Interviewer: The target is a bacterial iron-only hydrogenase system regulator, with this sequence: MEKRIGVVAILIQGRESVDQVNHILSSHNHIIQGRLGMPFRDKGVQVISLVVEGTTDQIGALTGPLGRLAGVQVKSVLTGYREDANENTEPS

The starting minibinder is: MSEEERRERLKELVEEMKEEFKRLIKEGKFDEFEPVAEKFLEKLEKGGYDPEEFMEVWEEKLAELLEEILEEAEEQ

Designer: All structures and binding effects here are computed estimates that would need experimental confirmation.

Interviewer: Where does the L62M mutant stand relative to the starting design?

Designer: Behind it in predicted binding. Leu62, on the binder's third helix, rests against target Val7. The methionine mutant has no reliable pose, so I can only infer that a more flexible side chain holds this spot less well.

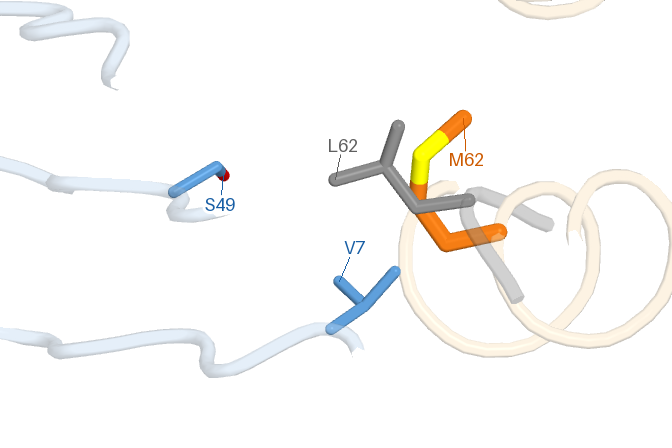
L62M beside target Val7 and Ser49, with the old side chain gray, the new one orange and target residues blue. In every panel, a dashed line is a polar contact in that particular model; the text counts only contacts that most of the models share.

Interviewer: Is the P51D mutant predicted to bind more strongly?

Designer: No, more weakly. Pro51 in helix 3 nestles against target Phe40, Lys43 and Val45. Aspartate leaves the pose uncertain, perhaps because a charge suits this largely nonpolar patch poorly.

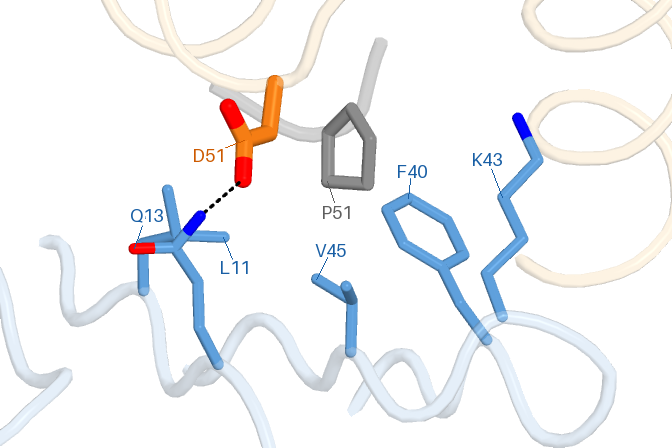
P51D with target Phe40, Lys43 and Val45.

Interviewer: Does L66P sacrifice predicted binding strength?

Designer: Yes. Leu66 covers target Val7, Val51 and Thr79, and the mutant cannot be placed reliably. Proline probably shrinks that cover and disrupts the backbone hydrogen bonds of helix 3.

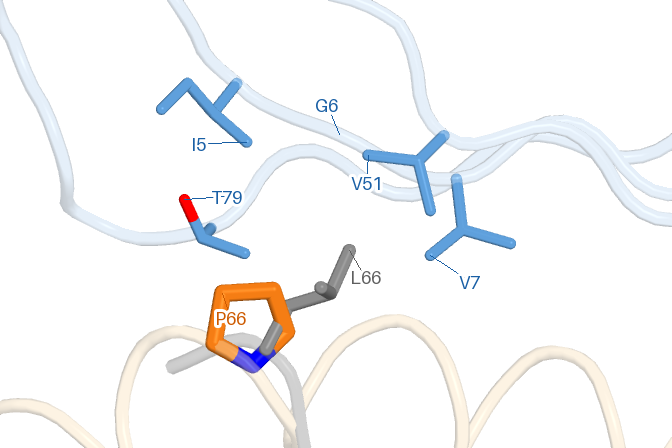
L66P laid onto the earlier design's pose, near target Val7, Val51 and Thr79.

Interviewer: Would W58H bind less well than the current lead?

Designer: Yes, less well in the prediction. Trp58 in helix 3 touches target Met38 and hydrogen-bonds to Ser49. Histidine gives no dependable pose, and its smaller ring may not reach as far.

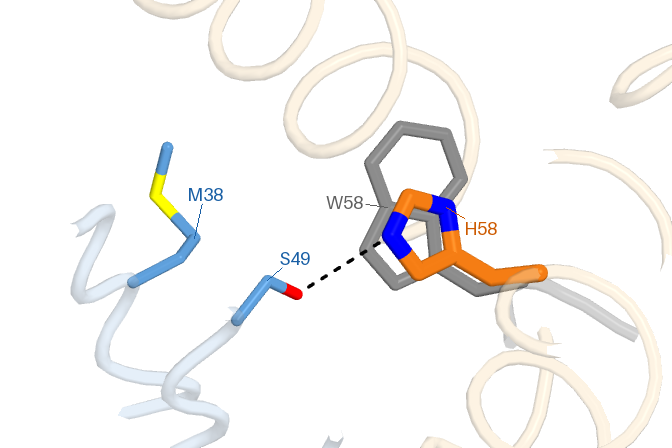
W58H with target Met38 and Ser49.

Interviewer: Where does L62F stand?

Designer: Level with the current lead in predicted binding. Phenylalanine keeps leucine's contact with target Val7 and also reaches Ser49 and Val51. There seems to be room for a ring here, but filling it brings no clear gain.

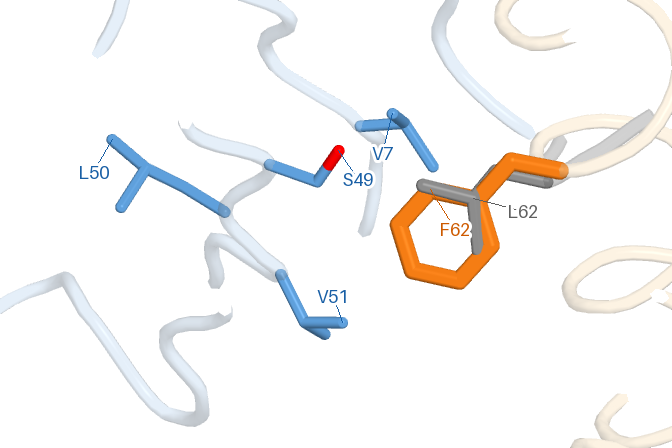
L62F with target Val7, Ser49 and Val51.

Interviewer: Is E52Q expected to be a stronger binder?

Designer: No, about the same. Glu52 in helix 3 contacts target Leu11 and hydrogen-bonds to Gln73. Glutamine can form similar bonds, so the charge may be dispensable, though the mutant's pose is too uncertain to tell.

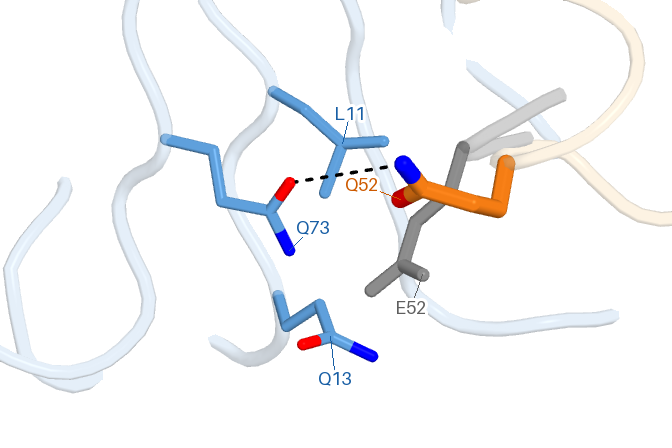
E52Q with target Leu11 and Gln73.

Interviewer: Does Y49E give up any strength?

Designer: No, predicted strength is preserved. Either side chain in this binder loop only grazes target Lys43, which may explain the indifference. Binder Leu66 loses touch with target Val7, at no evident cost.

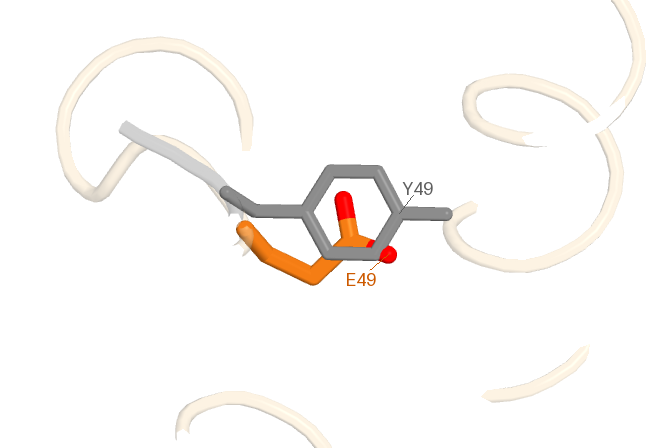
Y49E, with no target residue close enough to be drawn.

Interviewer: Would E45Q bind less well?

Designer: Yes, it is predicted to. Glu45 in helix 2 lies against target Phe40 and hydrogen-bonds to the backbone of Arg41. Glutamine removes a likely repulsion from target Asp42, yet yields no trustworthy pose. The carboxylate may be the better partner for that backbone.

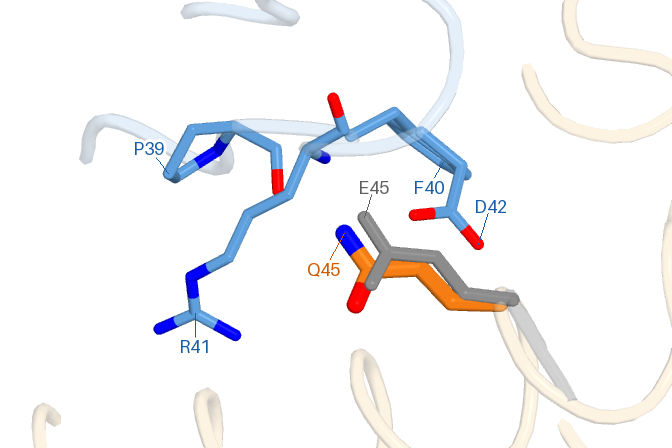
E45Q laid onto the earlier design's pose, near target Phe40, Arg41 and Asp42.

Interviewer: How does L44M compare with the current lead?

Designer: They are level in the prediction. Leu44 in helix 2 only brushes target Phe40, and methionine makes no lasting contact, so there was probably little to lose.

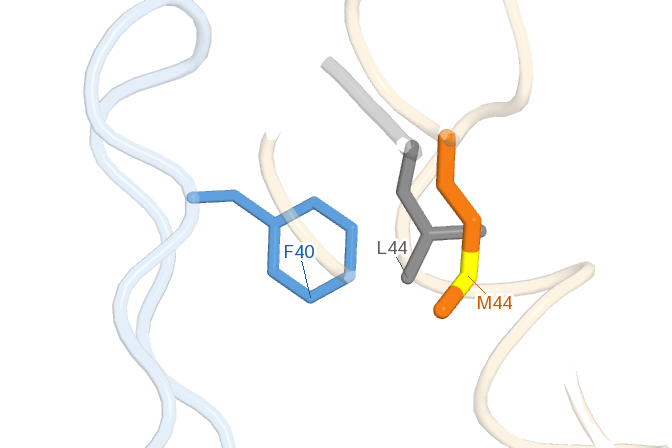
L44M beside target Phe40.

Interviewer: Is E59G a stronger binder?

Designer: Yes, it is predicted to be stronger and becomes the current lead. Glu59 in helix 3 lay against target Lys75, Ser76 and Val77, hydrogen-bonding to the Ser76 backbone. Glycine merely skims Val7, Lys75 and Val77. However, binder Ala37 now meets target Met38, Glu45 meets Asp42, and Met55 meets Gln73. Removing a long side chain may let the helices settle better.

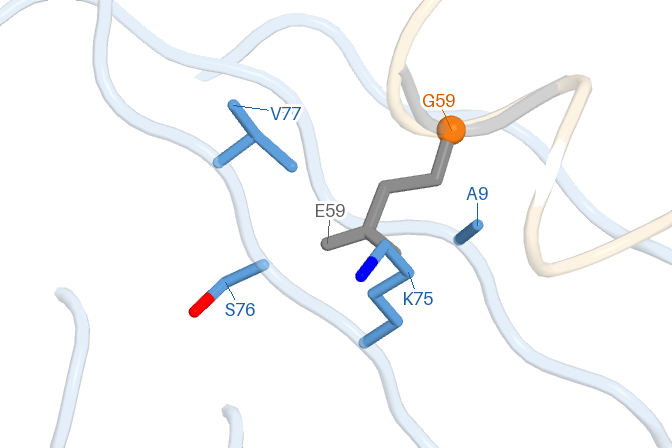
E59G with target Lys75, Ser76 and Val77.

Interviewer: With Gly59 in place, does E67K sacrifice strength?

Designer: Yes, predicted strength falls. Glu67 in helix 3 leans on target Thr79 and hydrogen-bonds to the backbone of Gly80. Lysine has only glancing contact with Thr79 and Tyr81. Its side chain cannot accept a hydrogen bond, which plausibly explains the loss.

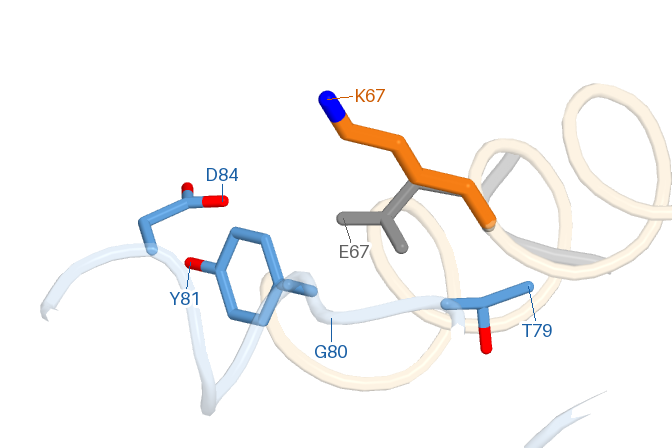
E67K with target Thr79, Gly80 and Tyr81.

Interviewer: Would F54Y bind less well than the current lead?

Designer: Yes, far less well in the prediction, and without a reliable pose. Phe54 in helix 3 sits among target Met38, Phe40 and Val47. Tyrosine adds only a hydroxyl, so I suspect this hydrophobic pocket lacks either room or a polar partner for it.

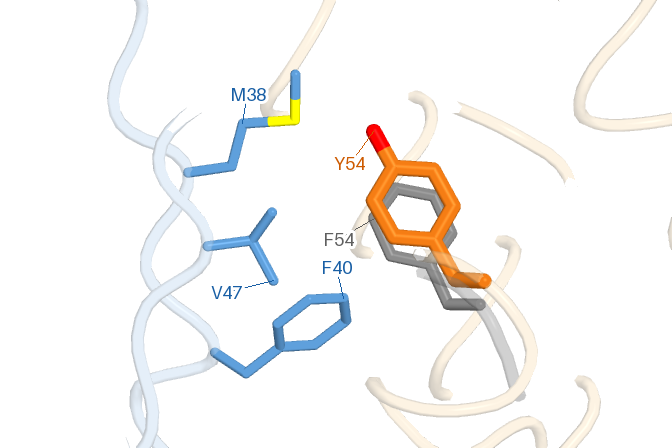
F54Y with target Met38, Phe40 and Val47.

Interviewer: Where does E34Q stand?

Designer: Far ahead in predicted binding, so it becomes the current lead, with Gly59 retained. Glu34 in helix 2 hardly reached target Leu36, whereas glutamine hydrogen-bonds to the backbone of Gly37. An amide can donate a hydrogen bond to a backbone carbonyl, which a carboxylate cannot, and that may be the advantage.

Packing shifts too. Binder Met17 gains target Met38, Ala37 gains Leu36, and Met55 trades Gln73 for Val47, while Trp58 loses Met38.

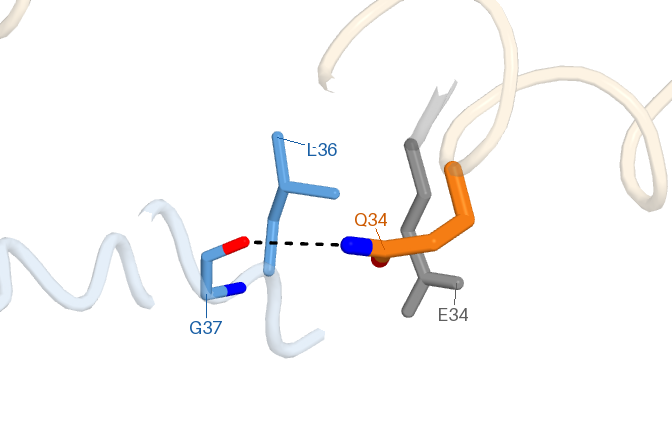
E34Q with target Leu36 and Gly37.

Interviewer: Is G59A a stronger binder than that?

Designer: Yes, stronger by prediction, and it takes over as the current lead, keeping Gln34. Glycine was only brushing target Val7 and Val77. Alanine rests on Lys75, and binder Glu52 regains contact with target Leu11. A methyl group probably adds packing and steadies the helix without glutamate's bulk.

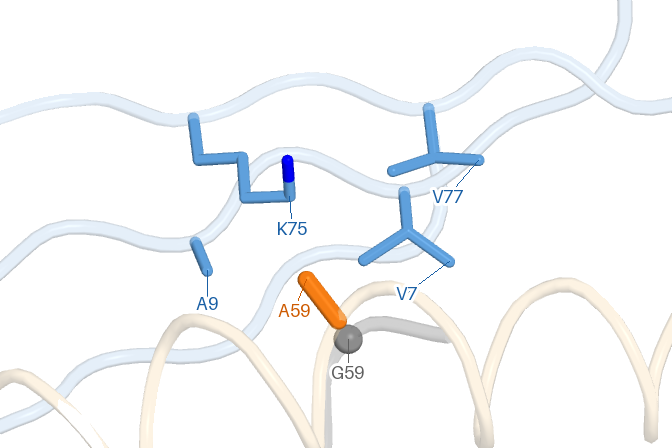
G59A with target Val7, Lys75 and Val77.

Interviewer: Does L66I cost any strength?

Designer: No, predicted strength holds, and the current lead keeps leucine. Both side chains contact target Val51 and Thr79. Given the proline result, this site seems to need a hydrophobic residue compatible with a helix, with some freedom of shape.

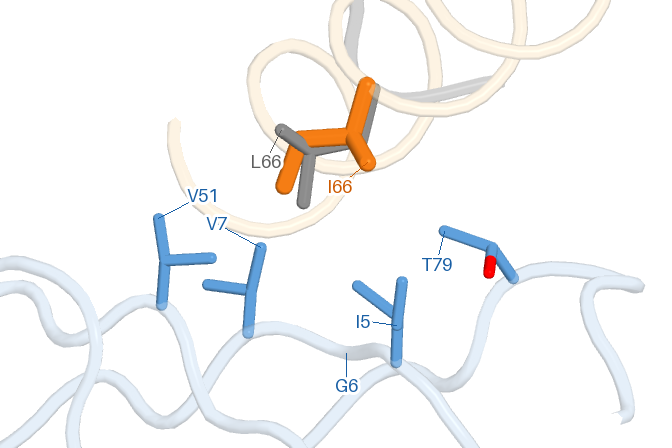
L66I with target Val51 and Thr79.

Interviewer: Would F21L bind less well?

Designer: Yes, predicted binding is weaker. Phe21 in helix 1 presses on target Leu36, which the shorter leucine scarcely reaches. Binder Ala37 also loses target Met38, and a hydrogen bond from Glu52 to target Gln73 evidently does not compensate.

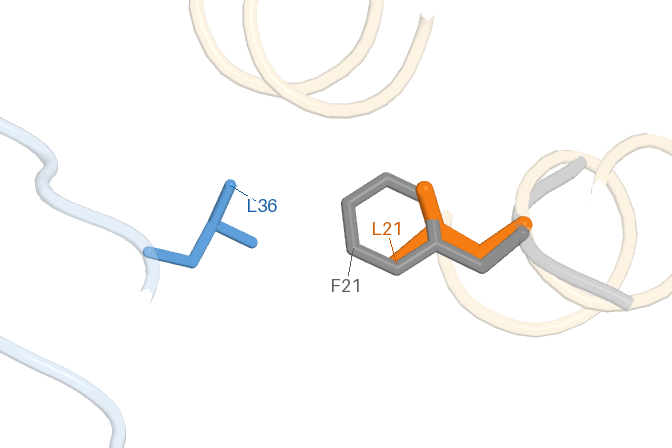
F21L beside target Leu36.

Interviewer: Where does E45Y stand relative to the current lead?

Designer: Far behind in predicted binding. Glu45 here touches target Phe40 and hydrogen-bonds to the backbone of Arg41 and Asp42. Tyrosine contacts Phe40 and Asp42 and bonds to the backbone of Pro39 and Arg41, so contacts alone do not explain so large a drop. Since glutamine also lost ground, the carboxylate itself probably matters.

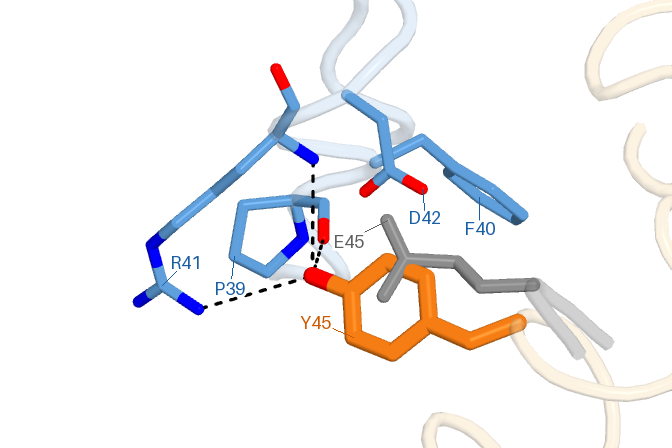
E45Y with target Pro39, Phe40, Arg41 and Asp42.

Interviewer: Which design comes out best overall?

Designer: The one carrying E34Q and E59A, the latter reached by way of glycine. It has a confidently modelled interface and is predicted to bind far better than the start.

Its sequence is: MSEEERRERLKELVEEMKEEFKRLIKEGKFDEFQPVAEKFLEKLEKGGYDPEEFMEVWAEKLAELLEEILEEAEEQ

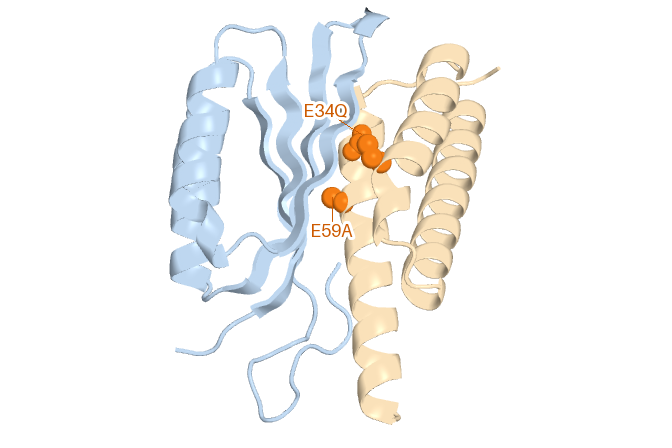
The final complex, with the target pale blue, the binder pale orange and side chains that differ from the start as orange spheres.

Interviewer: What does this target want from a binder?

Designer: The predictions favor hydrophobic cover for its strands. That means binder Phe21 against target Leu36, Phe54 among Met38, Phe40 and Val47, and Pro51 beside Phe40 and Val45. Position 62 takes leucine or phenylalanine over target Val7, and position 66 takes leucine or isoleucine over Val51 and Thr79. Binder Leu41, Met55 and Leu70 extend this cover, though no substitution tests them.

They also favor well-matched hydrogen bonds: binder Trp58 to target Ser49, and Gln34, Glu45 and Glu67 to the target backbone at Gly37, Arg41 and Asp42, and Gly80, respectively. Position 59 does best with a small residue, preferably alanine, while 44, 49 and 52 tolerate the substitutions tried.

They disfavor smaller side chains at 21 and 58, aspartate at 51, a hydroxyl at 54, methionine at 62, proline at 66, and giving up the glutamate at 45 or 67.